A binder for the transposase IS200-like domain-containing protein from Chloroflexota faces a site that mixes aromatic and aliphatic side chains with charged ones, many of them on loops. The chemical problem is to cover the oily surface without crowding it or stranding a charge.

Target sequence: METLRITDDACLYFLTYSVIEWLPVFVAEEPCCIITDSLNYCHRNRHLRISGFVIMPTHLHLIVFDAEFDNKRLAQTLTDMRKFTGHKLLVYSQQHLPAAFATTMQKTSRADRDNQFWQQGRHAEAIYGRDFFAEKLGYLHDNPRRKGLVWEPTQWRFSSAAYWLAEPPGSSDVILTAVEW

Starting minibinder, 73 residues: MKFKDFFQGFSIEDAVLMALLLELEAIKNGEEDIDFDSYESVAESMAKTAKNKSLKKELKALIKELKAKRKKR

Predicted complex (target, then binder):
């Protein structure tokens, strides 16, 4: 279990990535594993650190930072990750989801040649303090319960909730990093 | 005590239908800012082609309600 101390002037980032047209793609194990495998690859090879995650059917939320708080490197890592996962998830959708999904992705995304899977824009929010971190982490974990997918946050497999909140601690498909404030 | 996948044991089509129904219900109840227009094409396609008769019936009813609300506004 890795724990990193936040340095003066550093922050974490709360991110939301949403599927084009809010299509519910993340309703099976394989597309979720495309995400968790890419996050773990970036942890091992690109200095990415993840303190919270949840994969919802139509979007995902992350709390992330660079292991050395190098924001330029973080931005490049996230750009590359979105391109990689977007391609793999488009291919998955063409092979396994109703044909209307692939048609919608191609039709509505043609103005953006580089990303046919993820919605445009970067929805990042800087997290500088312990209280705001706890608030965003709690919001992230509660998403599946609030949407009626599970009774308790710790029941959602593709979430950091079980690892951080369950007693005894549950497993996580994503390598998680604790932060000391 | 162990985490279980919400969609385990469902076909991909049924899981899609359930996810669509949850999101459309939230839109109907004013719990989401997302407009029904974003879902309409996919929702109607699934309502015509889905194999699960119970979920298909629920989807058709919810689409009808959402279209009716859109016309009144």

Each design was compared with the baseline, the best design up to that point. All structures and shifts in binding were computed, and none was checked by experiment. Substitutions are always in the binder, and the target's residues are identified as such.

## Design 1: positions 6 and 15

F6N/A15I changed a loop phenylalanine that lay against target L149 and W156, and a helix 1 alanine beside target V27. The pair was predicted to be harmful. No reliable complex emerged, so lost aromatic packing and crowding at position 15 were both possible causes.

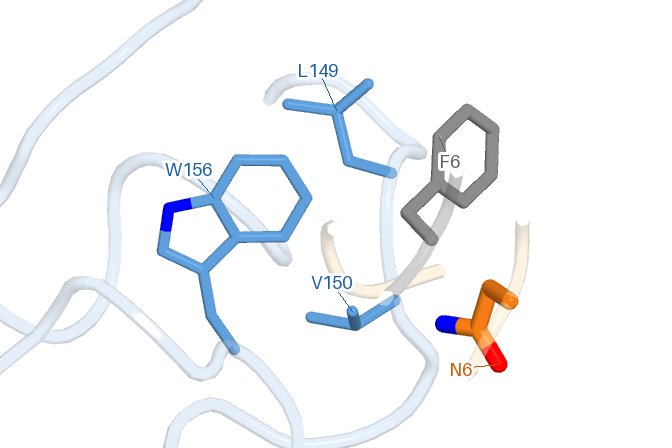
F6N near target L149, V150 and W156, with the variant laid onto the earlier pose (old side chain gray, new orange, target blue). Each close-up shows one of several predicted models, with close polar atoms joined by dashes; the text counts only contacts that most of the models share.

## Design 2: four hydrophobic positions

In F6L/V16F/L22Y/V42L, the old residues touched the target at L149 and W156 (F6), F101 (V16), L149 (L22), and L23 and F101 (V42). The design underperformed severely in silico. Its placement was uncertain, though the three enlarged side chains may have overfilled the interface.

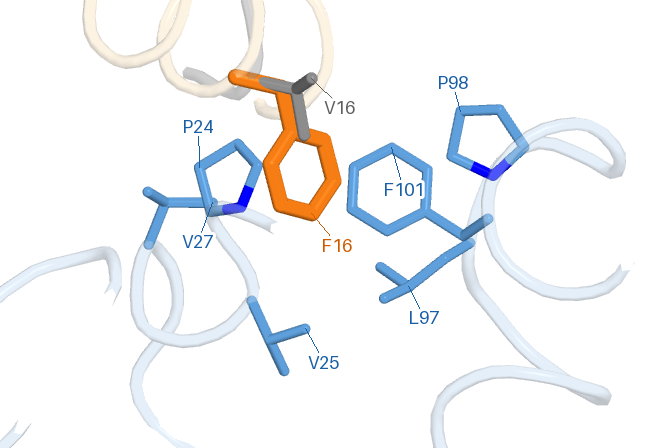
V16F with target P24, V27, P98 and F101.

## Design 3: two serines

S38T/S41D altered helix 2, where S38 grazed target E21 and S41 had no lasting partner. The pair was predicted to be helpful and became the baseline. T38 packed against target E21, and D41 formed a salt bridge with target K107. Either the added methyl group or the charge pairing could have supplied the gain.

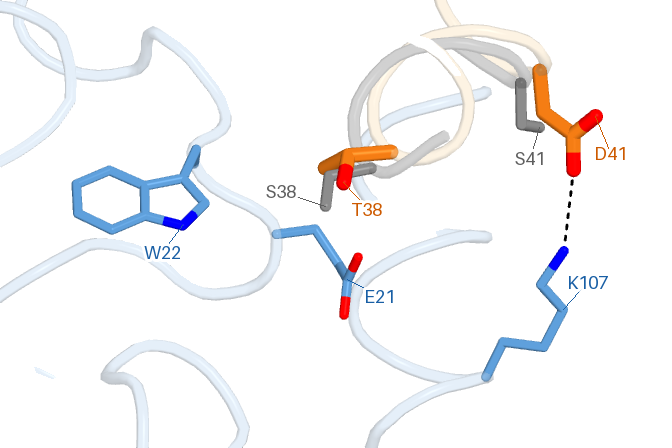
S38T/S41D with target E21, W22 and K107.

## Design 4: positions 12 and 38

I12F/T38V replaced an isoleucine resting on target H96 and the threonine against target E21. Computation judged this very harmful and gave no dependable pose. The ring may have fitted poorly, or removing a hydroxyl beside an acid may have been costly.

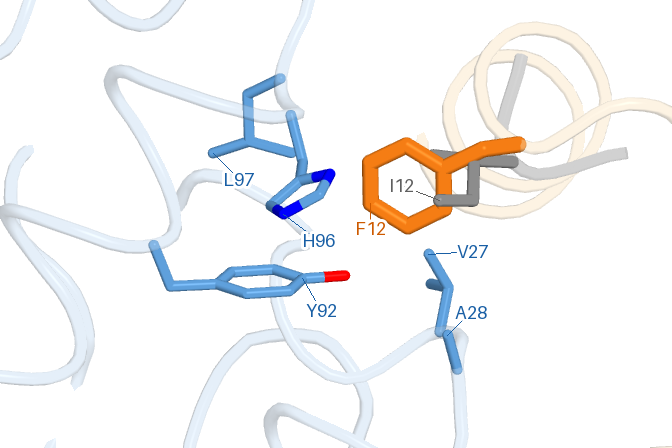
I12F with target A28, Y92, H96 and L97.

## Design 5: positions 11, 16 and 32

S11N/V16I/E32D changed a serine without a steady contact, a valine on target P98 and F101, and a glutamate paired with target K147. It outperformed the baseline in silico and replaced it. N11 stayed free, while I16 and D32 kept the same partners. Binder F6 gained target V27, and F7 gained target A28 and C32, suggesting a better-seated N-terminal loop, though no single substitution could be credited.

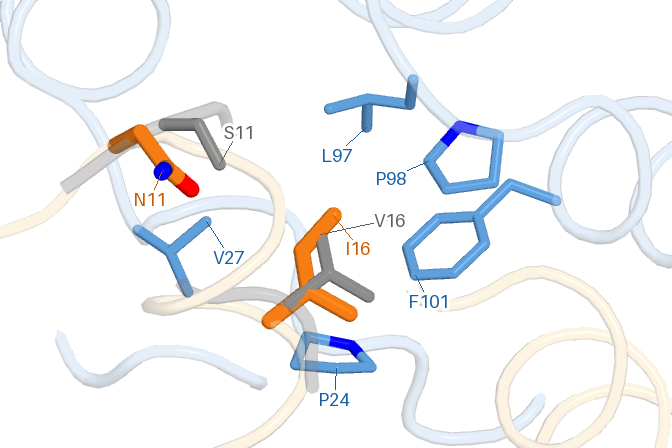
V16I/S11N with target V27, P98 and F101.

## Design 6: positions 1 and 42

M1V/V42W altered the unengaged first residue and a helix 2 valine against target L23, A100 and F101. The predicted harm was large. V1 only brushed target V150, while W42 touched target L23, P24 and F101. Binder L20 lost target P24, and Y39 lost its hydrogen bond to the backbone of target W22, suggesting that the indole displaced its neighbours.

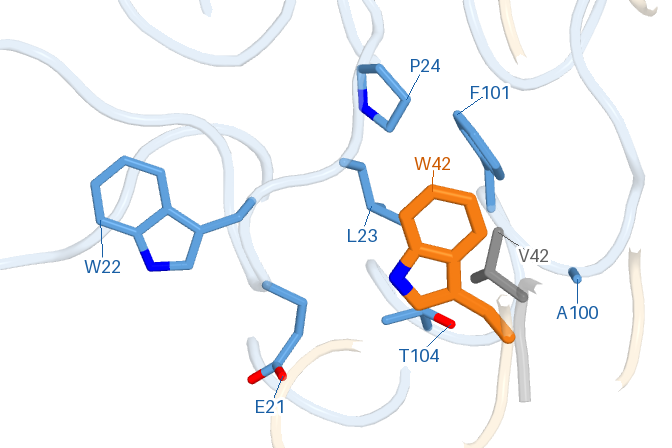
V42W with target L23, P24, A100 and F101.

## Design 7: positions 4, 7, 12 and 42

Before K4Q/F7W/I12Y/V42I, K4 skimmed target Q155, and F7 nestled among target V27, A28, C32, W156 and F158. I12 touched target A28, and V42 retained its partners. The variant underperformed in silico. Q4 made glancing contacts, W7 traded target V27 and C32 for E29, and I42 packed as before. Y12 spread across target Y92, H96 and L97 and hydrogen-bonded to the backbone of target V25. These added contacts did not explain the setback.

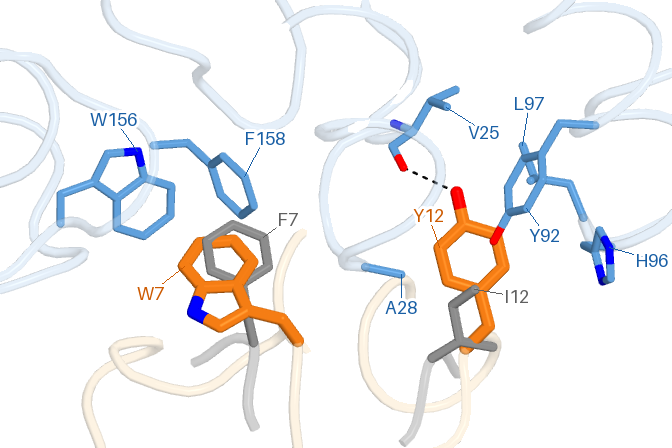
F7W/I12Y with target V25, Y92, H96, W156 and F158.

## Design 8: positions 8, 10, 12 and 73

Q8G/F10Y/I12L/R73K changed three loop residues lacking steady contacts, plus the isoleucine on target A28. The set was predicted to be helpful and was carried forward. Only L12 engaged the target, at H96 and L97, while binder L20 and V42 lost target P24 and L23, respectively. Leucine branches farther from the backbone and may have fitted better, although the loop changes could also have contributed.

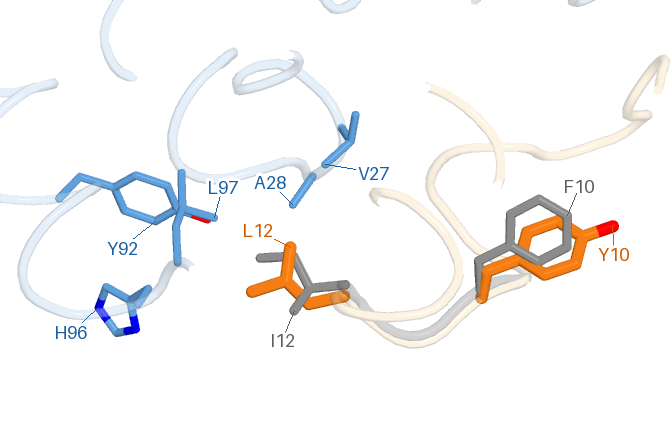
I12L/F10Y with target Y92, H96 and L97.

## Design 9: positions 2, 7, 38 and 41

K2E/F7M/T38R/D41E replaced a lysine lying along target G148, V150 and W151, the enclosed F7, and the partners of target E21 and K107. In silico, it underperformed by a wide margin. R38 and E41 both made salt bridges, but E2 kept only target W151, and M7 lost target C32 and F158. Binder F3 also lost its backbone hydrogen bond to target L149. A loosened N-terminal loop probably outweighed the charge pairing.

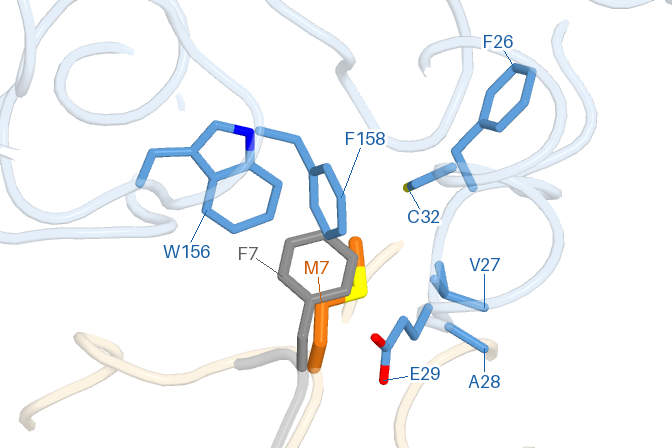
F7M with target V27, A28, C32, W156 and F158.

## Design 10: positions 3, 12 and 45

F3H/L12V/S45L changed the ring on target L149, the leucine on target H96 and L97, and a serine just reaching target A100. The combination was predicted to be strongly harmful. H3 kept the backbone hydrogen bond but lost the packing, V12 made only faint contacts, and L45 took over target A100 from binder V42. Thinner hydrophobic cover at positions 3 and 12 was a plausible cause.

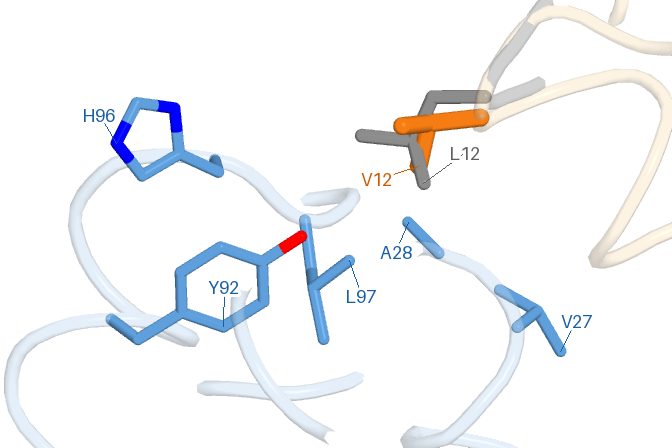
L12V with target A28, H96 and L97.

## Design 11: positions 3, 7, 16 and 34

F3I/F7L/I16L/I34L replaced both rings just discussed, F3 and F7, along with isoleucines on target P98 and F101 (I16) and W22 (I34). It heavily underperformed the baseline in silico. L16 and L34 retained their partners, but I3 no longer packed against target L149, and L7 lost target C32 and W156. The branched chains apparently could not reproduce the rings' broad faces.

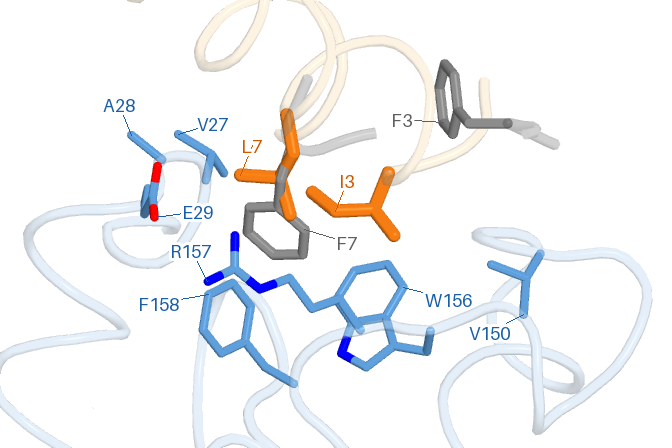
F7L/F3I with target V27, A28, W156 and F158.

## Design 12: positions 2, 4, 19 and 23

K2R/K4Q/A19Y/E23Y changed two lysines touching target W151, a helix 1 alanine against target P24 and P57, and a glutamate by then without a steady partner. Modelling marked it as very harmful. R2 added hydrogen bonds to the backbone of target R145 and V150, and Y19 extended to target T58 and L149. Q4 kept its contact, and Y23 found none. The contacts left the loss unexplained.

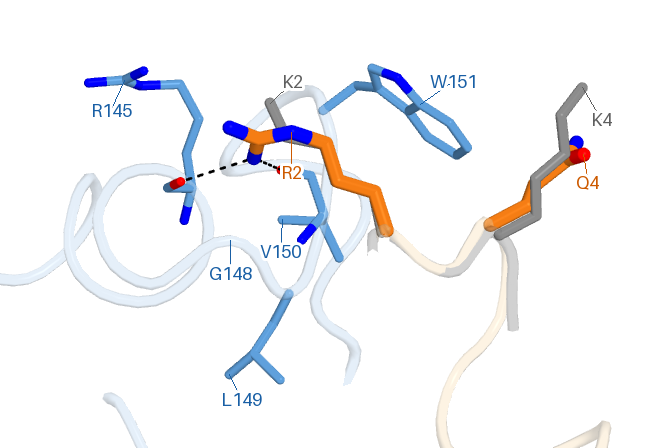
K2R/K4Q with target R145, V150 and W151.

## Design 13: positions 7, 19 and 45

F7M/A19L/S45Y altered the ring beside target W156 and F158, the alanine on target P24 and P57, and the serine near target A100. Severe harm was predicted, with no trustworthy pose. The result echoed earlier losses of F7, although either enlarged residue might also have interfered.

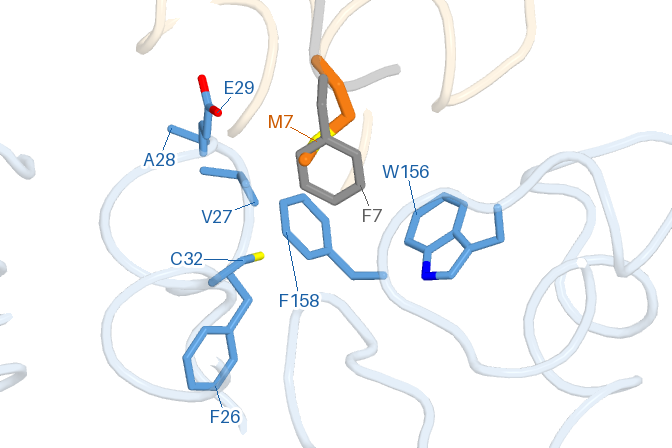
F7M with target A28, C32, W156 and F158.

## Design 14: positions 2, 16, 19 and 41

K2F/I16L/A19I/D41Y replaced residues touching the target at G148, V150 and W151 (K2), P98 and F101 (I16), P24 and P57 (A19), and K107 (D41). The set was predicted to be harmless but offered no gain, so the baseline stayed. F2 kept the lysine's partners, L16 and I19 both added target V27, and Y41 exchanged the salt bridge for packing on target A100 and T103. The bridge thus seemed replaceable, and I16L an unlikely cause of the loss in design 11.

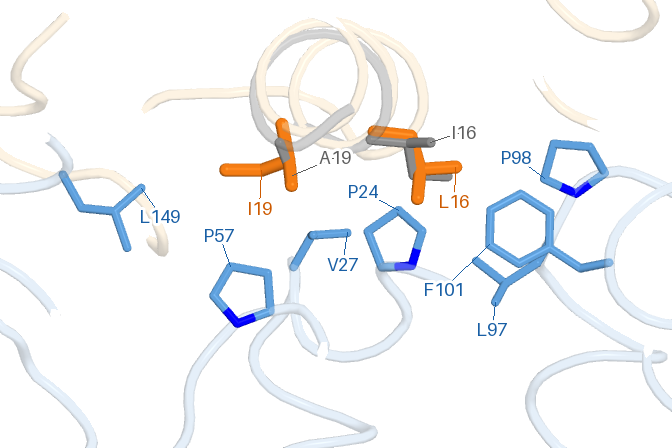
I16L/A19I with target P24, V27, P57 and F101.

## Design 15: positions 38 and 39

T38H/Y39H changed the threonine on target E21 and a tyrosine that packed against target W22 and hydrogen-bonded to its backbone. It roughly matched the baseline in silico and was not retained. H38 hydrogen-bonded to target E21, and both histidines touched target W22. These contacts may have offset the loss of the tyrosine's hydrogen bond and of binder D32's bridge to target K147.

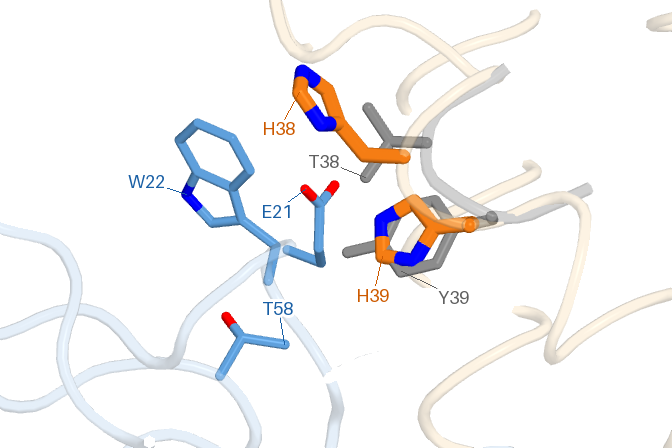
Y39H/T38H with target E21, W22 and T58.

## Design 16: positions 3, 6, 7 and 16

F3Q/F6H/F7I/I16T removed the phenylalanines covering target L149, V27, W156 and F158, and the isoleucine on target P98 and F101. The design underperformed drastically in silico. T16 kept its partners and H6 touched target W156 and F158, but Q3 lost its hold on target L149, and I7 had no stable contact. Without its phenylalanines, the loop appeared to lose its seat.

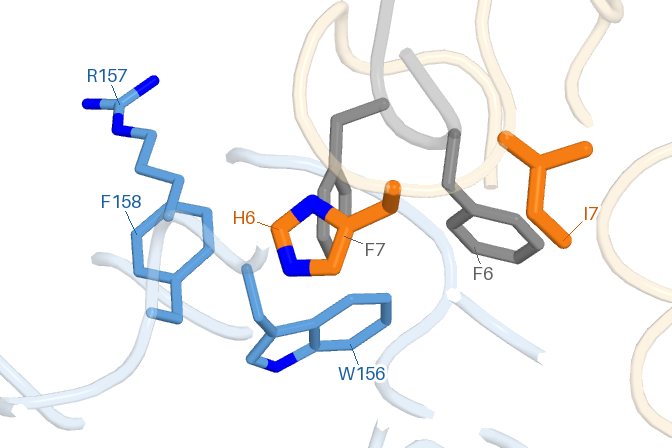
F7I/F6H with target W156, R157 and F158, the old binder laid onto the new pose.

## Design 17: positions 7, 12 and 46

F7I/L12Q/M46I changed the enclosed ring, the leucine on target H96 and L97, and a helix 2 methionine on target P98. This was predicted to be highly harmful. I7 lost target C32, Q12 hydrogen-bonded to target Y92 and the H96 backbone, and I46 shifted to target F101. Binder D41 lost its salt bridge. The new hydrogen bonds may not have repaid the cost of burying an amide and removing the ring.

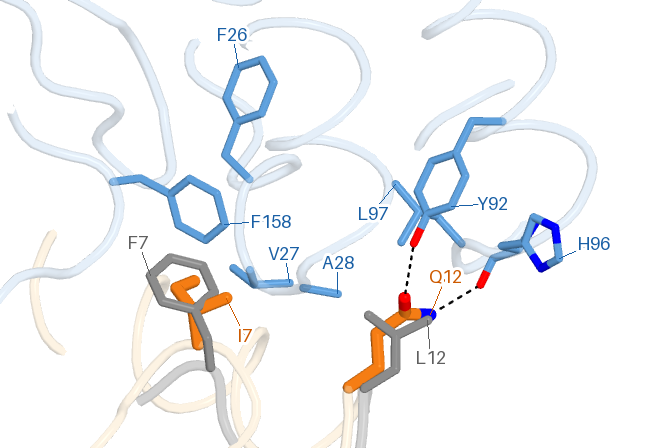
F7I/L12Q with target A28, Y92, H96 and F158.

## The resulting binder

Design 8 was the best overall. It combined S38T/S41D, S11N/V16I/E32D and Q8G/F10Y/I12L/R73K, far outperformed the start in silico, and had a confidently modelled interface.

Final sequence: MKFKDFFGGYNLEDAILMALLLELEAIKNGEDDIDFDTYEDVAESMAKTAKNKSLKKELKALIKELKAKRKKK

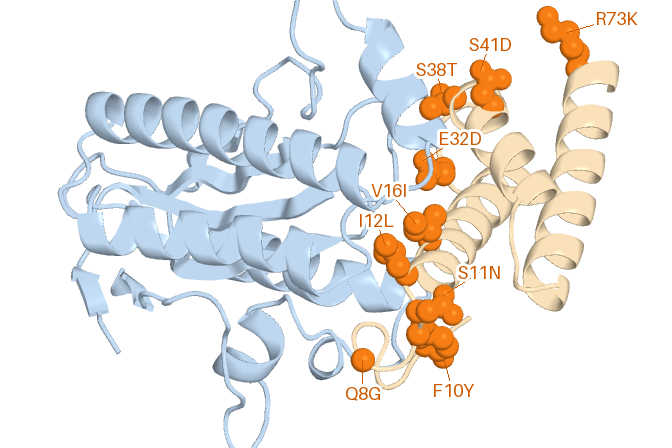
The final complex, with the target pale blue, the binder pale orange and side chains differing from the start as orange spheres.

Because substitutions were always made in groups, the preferences are inferences. The predictions favored phenylalanines in the binder's N-terminal loop: F3 on target L149, F6 on target V27 and W156, and above all F7 among target V27, A28, C32, W156 and F158. Every design replacing one fared worse.

On the helices, they favored medium aliphatic side chains: leucine at 12 for target H96 and L97, isoleucine or leucine at 16 for target P98 and F101, and valine at 42 for target A100 and F101. Position 19 accepted alanine or isoleucine. Polar groups suited the region near target E21 and W22, with threonine or histidine at 38 and tyrosine or histidine at 39. Aspartates at 32 and 41 complemented target K147 and K107, though neither bridge appeared essential.

The predictions argued against losing the loop's phenylalanines, placing aromatic, shorter or polar residues at 12, enlarging 42, and accepting extra hydrogen bonds or salt bridges at the expense of close hydrophobic fit.